Client: The target is the DUF7344 domain-containing protein from Halohasta, possibly just one domain of it. The site is a mostly helical surface with a cluster of histidines.

The target sequence is: MSNSHPPTQTDASTLLTDTIRRRICSILTDPDPPVSERDLAGELAARCLDTPANEITPDQRQQQLIQLHHHQLPKLADYGLVTYDQSMRTVSITDAGREALAAVSDGQQNPRAAVTVTN

The starting design, an 83-residue minibinder, is: SEEESLKEAYYLVSYFERKSKSMSPEEAVEYLRYLIKFLEEYLSSEDALEILRRLEKIVKDLSDDKKKILEKIIDEAEKKFNQ

Predicted complex (target, then binder):
């Protein structure tokens, strides 16, 4: 009963073990918030393809925009890592998102954050 | 992990259930094709077919301008997973 499994800080940092969600949050730490979804889509495409942002095609941007709008941003917002205004199409990283991103970087050397002991 | 992928798939289904009525036909097709690619990449055929059956129930409640095209997309995906 007391262990009802609500989303927790551990669940939130587990989201950023995913490479795409980690890149999204990393991109969001640099510019002043709020960041437009369209600008985020372009920068995400650039990083995924290792290509300068000004060389990203409209189709490449659109593929990332679909994923961001329908999947990644709603989920990151549900877990409190970003605030996502779907009507204005803007996104801001939260303090929890910054903390989760930092934990994943340290977690490569200290995996404790993601682990209930499986041994 | 497979458990995480299945949880992710159920999240995507739940999101579609909440938003599909407000999507244009074009947006709904985009979303469904994205979801089916996720199923192909991360789930077993058995789990993917269960997800597709849930999507089919959602699509049956949609307006005619979305229903037929989305059912066709689901049917094509089901055939692919059943091969």
């Amino acid at each position: 009963m007391s262990n009802s499994h609500p989303p927790t800080q551990t669940d939130a940092s587990t989201l950023l073990t995913d490479t795409i969600r980690r890149r999204i949050c990393s991109i969001l730490t640099d510019p002043d918030p709020p960041v437009s979804e369209r600008d985020l889509a372009g920068e995400l495409a650039a990083r995924c393809l290792d290509t300068p942002a000004n060389e990203i095609t409209p189709d490449q941007r659109q593929q990332q925009l679909i994923q961001l709008h329908h999947h990644q941003l709603p989920k990151l917002a549900d877990y409190g890592l970003v605030t996502y205004d779907q009507s204005m199409r803007t996104v801001s990283i939260t303090d929890a998102g910054r903390e989760a991103l930092a934990a994943v970087s340290d977690g490569q050397q200290n995996p404790r954050a993601a682990v209930t002991v499986t041994n | 992990s497979e458990e995480e992928s299945l949880k992710e798939a159920y999240y995507l289904v739940s999101y579609f259930e909440r938003k599909s009525k407000s999507m244009s036909p074009e947006e709904a097709v985009e979303y469904l094709r994205y979801l089916i690619k996720f199923l192909e990449e991360y789930l077993s055929s058995e789990d993917a077919l269960e997800i597709l059956r849930r999507l089919e129930k959602i699509v049956k409640d949609l307006s005619d301008d979305k229903k037929k095209i989305l059912e066709k997309i689901i049917d094509e995906a089901e055939k692919k997973f059943n091969q």

How do they meet?

Consultant: All the structures and outcomes here are computer predictions, with no binding measured. On the binder's first helix, Glu8 forms salt bridges with target Arg21 and Lys75 and a hydrogen bond with His71. Binder Tyr11 rests on target Lys75, Leu12 on His71, and Tyr15 on His70 and Pro74, with a hydrogen bond to Gln86. From the second helix, Glu30, Tyr31 and Tyr34 cover the target's Gln62, Ile66, Gln67, His70 and His71. This design is our baseline until a round improves on it.

Client: How would you characterise the impact of E4L/E8Y/Y31A on the bound state?

Consultant: It is predicted to be greatly destabilised. Binder Glu4 has no steady contact to lose, but tyrosine lacks Glu8's charge for target Arg21 and Lys75, and alanine removes the ring lying against target His70. No reliable pose emerges, and the substitutions cannot be judged separately.

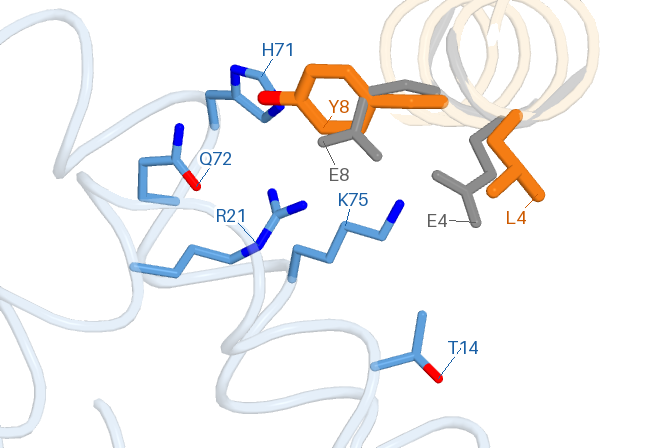
E8Y and E4L laid onto the baseline pose near target Arg21, His71 and Lys75, with old side chains gray, new ones orange and target residues blue. The close-ups each come from a single predicted structure, whose polar contacts are dashed; a bond that most other predictions lack is treated as absent in the text.

Client: Would the L12N variant be a stronger or a weaker candidate?

Consultant: Much weaker, the prediction suggests. Binder Leu12 offers a nonpolar surface to the ring of target His71. Asparagine is similar in size but polar, and probably costly to bury there. The complex no longer has a well-defined arrangement.

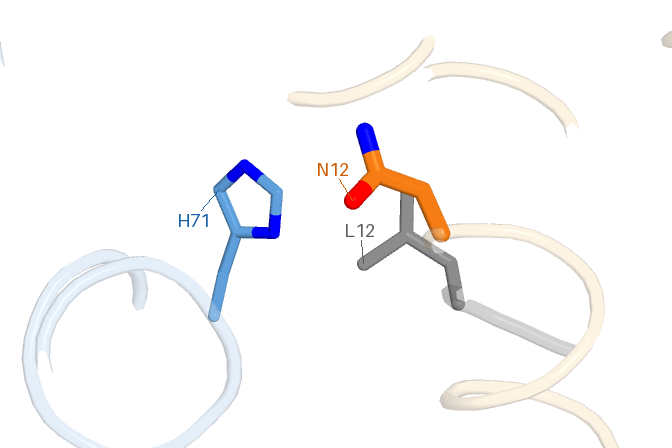
L12N beside target His71.

Client: Does L12H/E30Y/Y31Q leave the binder's affinity intact?

Consultant: No, predicted affinity drops sharply. Binder Leu12 and Tyr31, which lie against target His71 and His70, both become more polar. Glu30, which hydrogen-bonds to target Gln62 and touches Ile66, becomes a bulky ring. With the pose uncertain, any of these could be responsible.

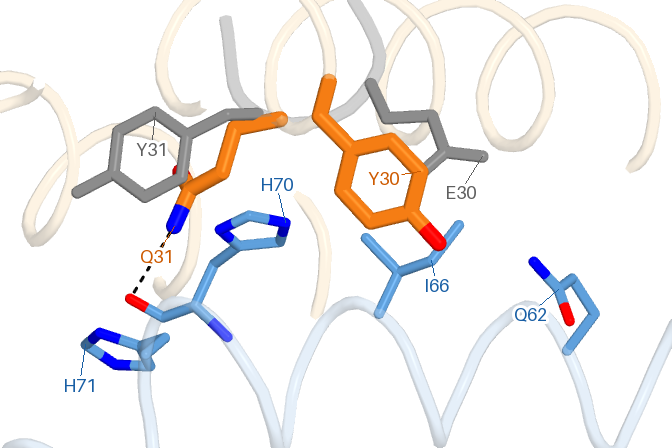
E30Y and Y31Q with target Gln62, Ile66, His70 and His71.

Client: What does Y34L do to affinity for the target?

Consultant: It reduces the predicted affinity, and the binder's placement becomes uncertain. Binder Tyr34 spans target Ile66, Gln67 and His71 and hydrogen-bonds to that histidine. Leucine is hydrophobic but shorter and has no hydroxyl, so a greasy side chain alone seems insufficient.

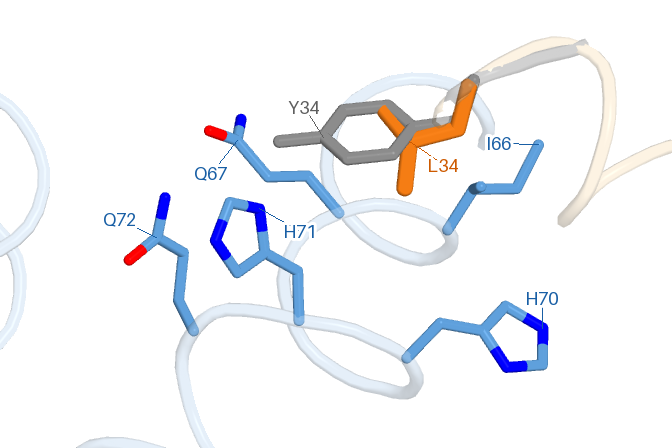
Y34L laid onto the baseline pose by target Ile66, Gln67 and His71.

Client: How does E8R/L12H/E27N compare with the baseline in affinity?

Consultant: It is predicted to fall far short, with no dependable pose. Binder Glu27 only grazes target His70, so the other substitutions are likelier causes. Arg8 would bring positive charge toward target Arg21 and Lys75, while His12 replaces the leucine against target His71.

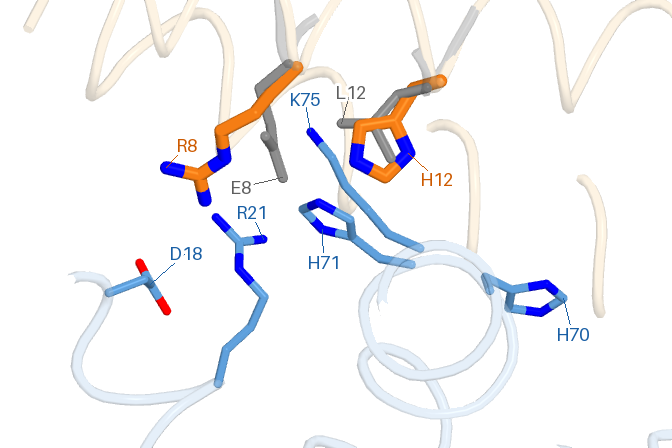
E8R and L12H laid onto the baseline pose near target Arg21, His71 and Lys75.

Client: What is the net effect on binding of Y34S?

Consultant: A large predicted loss, and no settled pose. Serine has a hydroxyl, but is probably too short to reach target His71 or cover Ile66 and Gln67. It fares worse than leucine, suggesting that bulk accounts for part of what binder Tyr34 contributes.

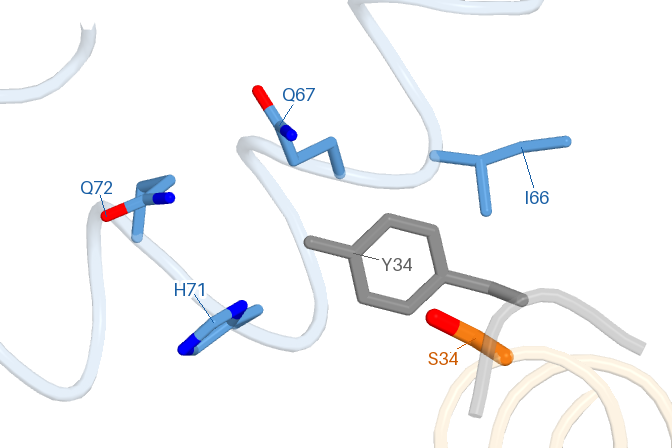
Y34S with target Ile66, Gln67 and His71.

Client: How does E8D/Y31T/Y34F affect the bound state?

Consultant: It is strongly destabilised in the prediction. Binder Asp8 keeps its charge on a shorter arm, Thr31 gives up the ring against target His70, and Phe34 lacks the hydroxyl for target His71. Even fairly conservative substitutions may add up, but without a trustworthy pose I cannot single one out.

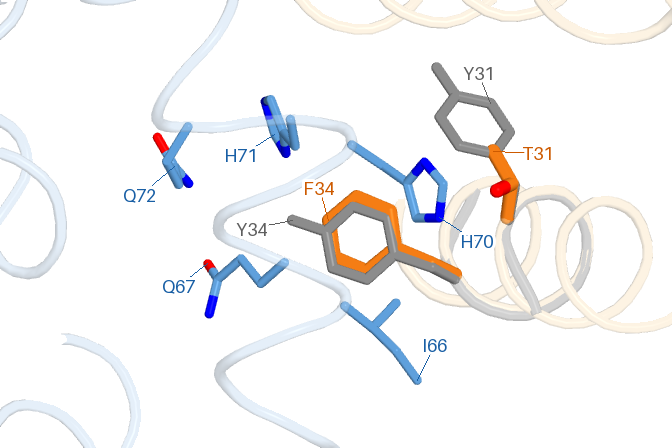
Y34F and Y31T laid onto the baseline pose near target Ile66, Gln67, His70 and His71.

Client: Would E4S/E30W/Y34D make a stronger or a weaker candidate?

Consultant: A far weaker one is predicted, with no clear docking. Binder position 4 makes no lasting contact, and tryptophan replaces Glu30's link to target Gln62 with a large ring. Asp34 puts a short, charged group where tyrosine covers target Ile66, which could be enough, given the other results at that position.

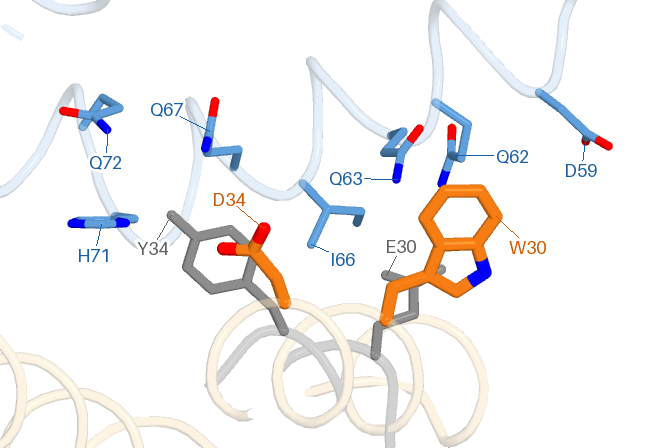
E30W and Y34D with target Gln62, Ile66, Gln67 and His71.

Client: Does L12S leave affinity intact?

Consultant: No, computed affinity falls steeply and the pose becomes unreliable. Serine would leave much of the leucine's space against target His71 empty. Together with asparagine, it suggests that binder position 12 needs nonpolar bulk, for the interface or perhaps for the binder's own fold.

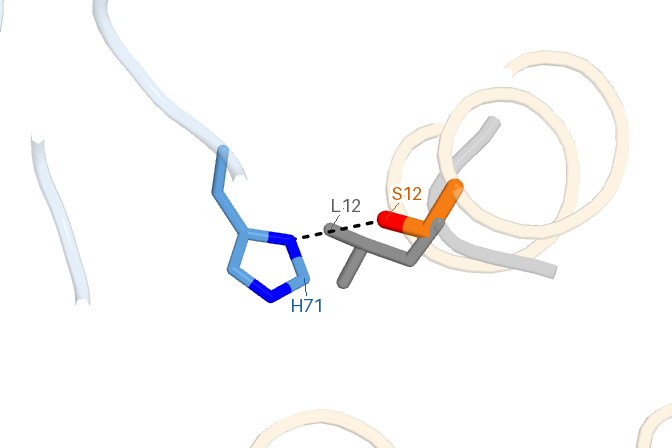
L12S beside target His71.

Client: What does Y11W do to affinity?

Consultant: It raises the predicted affinity greatly. Binder Tyr11 touches only target Lys75, whereas tryptophan also reaches His71 and Pro74. Its broad double ring plausibly suits the histidine and proline rings and the lysine's hydrocarbon stem.

Elsewhere, binder Arg18 gains a salt bridge with target Asp78. Binder Glu30 trades its hydrogen bond with target Gln62 for packing and a hydrogen bond with His70, which Tyr15 stops touching. Y11W joins the baseline.

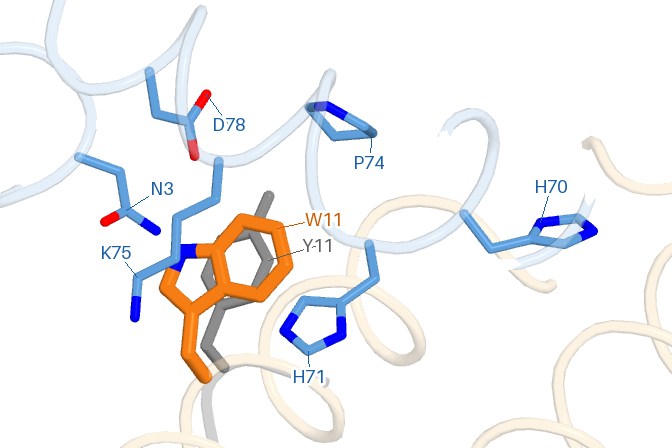
Y11W with target His71, Pro74, Lys75 and Asp78.

Client: How does E8K compare with this new baseline?

Consultant: Its predicted affinity is far lower, and no convincing pose remains. Lysine reverses the charge facing target Arg21 and Lys75, presumably turning attraction into repulsion.

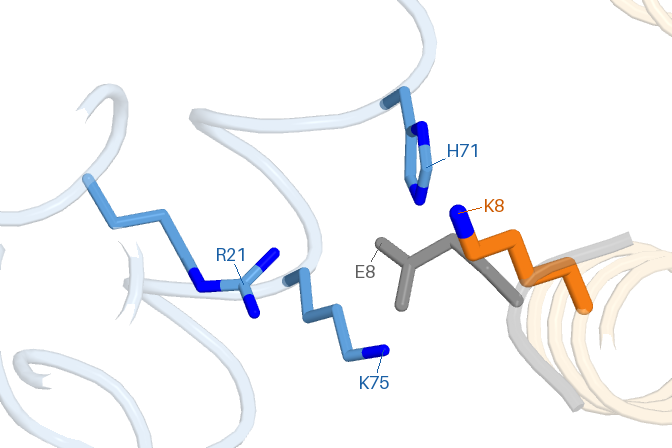
E8K with target Arg21, His71 and Lys75.

Client: What is the net effect of E8L?

Consultant: A heavy loss in predicted binding, again without a defined pose. Leucine brings no repelling charge, but cannot form salt bridges with target Arg21 and Lys75 or hydrogen-bond to His71. Binder position 8 therefore seems to need the acid itself.

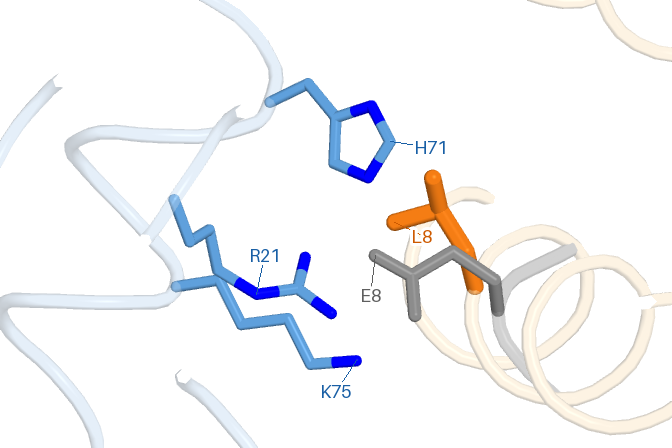
E8L laid onto the baseline pose by target Arg21, His71 and Lys75.

Client: How would you characterise the impact of W11L/R18Q/Y34H on the bound state?

Consultant: The modelled complex is severely destabilised, and its geometry is uncertain. Binder Leu11 offers less surface to target His71, Pro74 and Lys75. Gln18 has no charge for target Asp78, and His34 is shorter and more polar than the tyrosine spanning target Ile66, Gln67 and His71. Their individual costs are unknown.

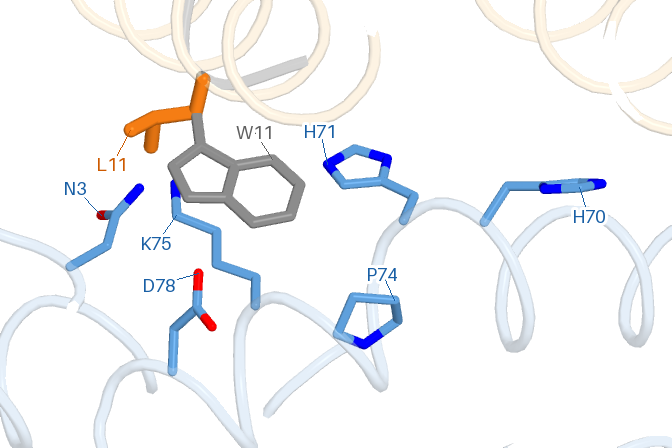
W11L laid onto the baseline pose near target His71, Pro74 and Lys75.

Client: Would E27Y be a stronger or a weaker candidate?

Consultant: Stronger, according to the prediction. In this baseline, binder Glu27 simply rests on target His70. Tyrosine lies against both His69 and His70 and hydrogen-bonds to the His69 backbone and to Gln86. A ring with a polar tip appears well suited to this edge of the histidine cluster.

The pose shifts, bringing binder Trp11 against target Asp78 and Tyr34 against His70. Binder Tyr15 loses its hydrogen bond to target Gln86, and Glu30 leaves Ile66. E27Y is carried forward.

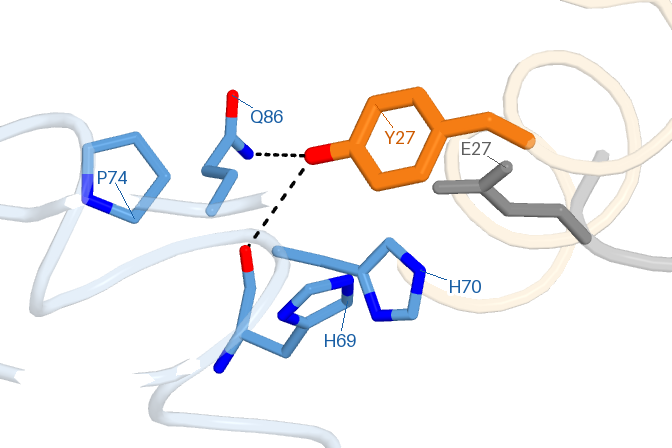
E27Y with target His69, His70, Pro74 and Gln86.

Client: Does Y15R leave affinity intact?

Consultant: Yes, predicted affinity is about the same. Binder Tyr15 now touches only target Pro74, and arginine's long side chain does likewise. Binder Tyr27 swaps its hydrogen bond from the target's His69 backbone to His70, and Glu30 regains Ile66. Binder Glu8 and Trp11 stop packing against target His71 and Asp78, respectively. These changes seem to balance, and the baseline keeps Tyr15.

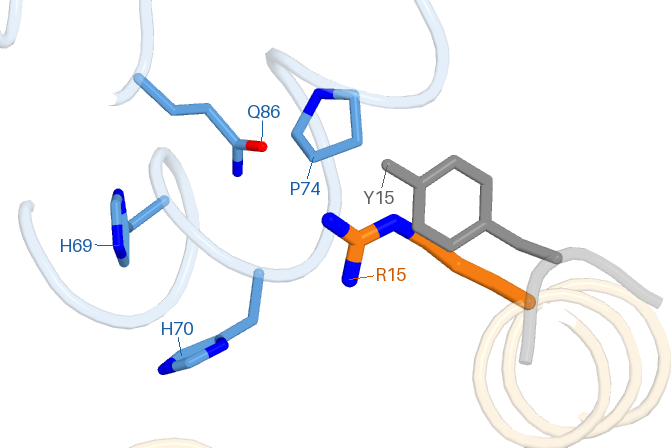
Y15R with target His69, His70, Pro74 and Gln86.

Client: What does E8D/Y15R/D47R do to affinity?

Consultant: It raises the predicted affinity. Binder Asp8 keeps the salt bridges with target Arg21 and Lys75 and the hydrogen bond with His71, and, like the glutamate, sits near the similarly charged target Asp18. Binder Arg15 stays on target Pro74, while position 47, on the third helix, makes no steady contact before or after.

The pose shifts again. Binder Tyr27 hydrogen-bonds to the side chain of target His69 instead of its backbone, and Glu30 returns to Ile66. Target Asp78 loses its salt bridge with binder Arg18 and its packing with Trp11. These contacts do not clearly explain the gain. Y15R alone is neutral and neither other substitution is isolated, so the credit belongs to the combination, which becomes the baseline.

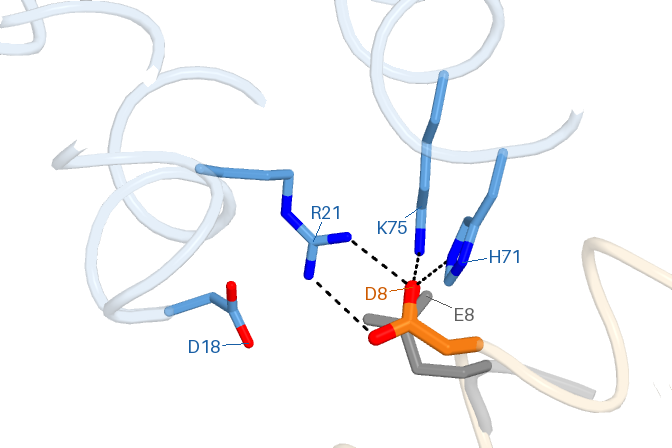
E8D with target Asp18, Arg21, His71 and Lys75.

Client: Which design is best overall?

Consultant: That last one, carrying E8D/Y11W/Y15R/E27Y/D47R. It is predicted to bind far better than the starting design, with a confidently modelled interface.

Its sequence is: SEEESLKDAYWLVSRFERKSKSMSPEYAVEYLRYLIKFLEEYLSSERALEILRRLEKIVKDLSDDKKKILEKIIDEAEKKFNQ

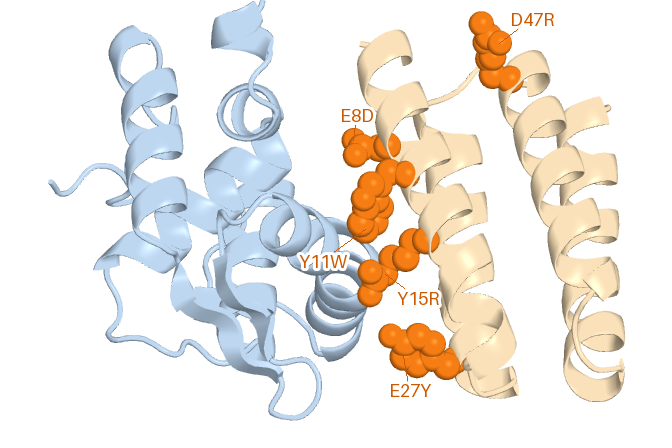
The final complex, with the target pale blue, the binder pale orange and side chains that differ from the start as orange spheres.

Client: What does this target want from a binder?

Consultant: The predictions favor surrounding target His71, which binder Asp8, Trp11, Leu12, Tyr34 and Phe38 all touch in the final model. Binder position 8 needs an acid facing target Arg21 and Lys75. Position 11 does best with tryptophan, which covers target His71, Pro74 and Lys75 and ends up hydrogen-bonded to Asp78. Position 12 favors nonpolar leucine, and position 34 a tyrosine that spans target Ile66 and Gln67 and hydrogen-bonds to His71.

At the neighbouring histidines, they favor binder Tyr27 against target His69 and His70. Binder Glu30 and Tyr31 also meet His70, though neither is tested alone. Position 15 accepts tyrosine or arginine over target Pro74.

On the binder, they argue against positive or hydrophobic residues at position 8, small or polar ones at 12, and shorter side chains at 34.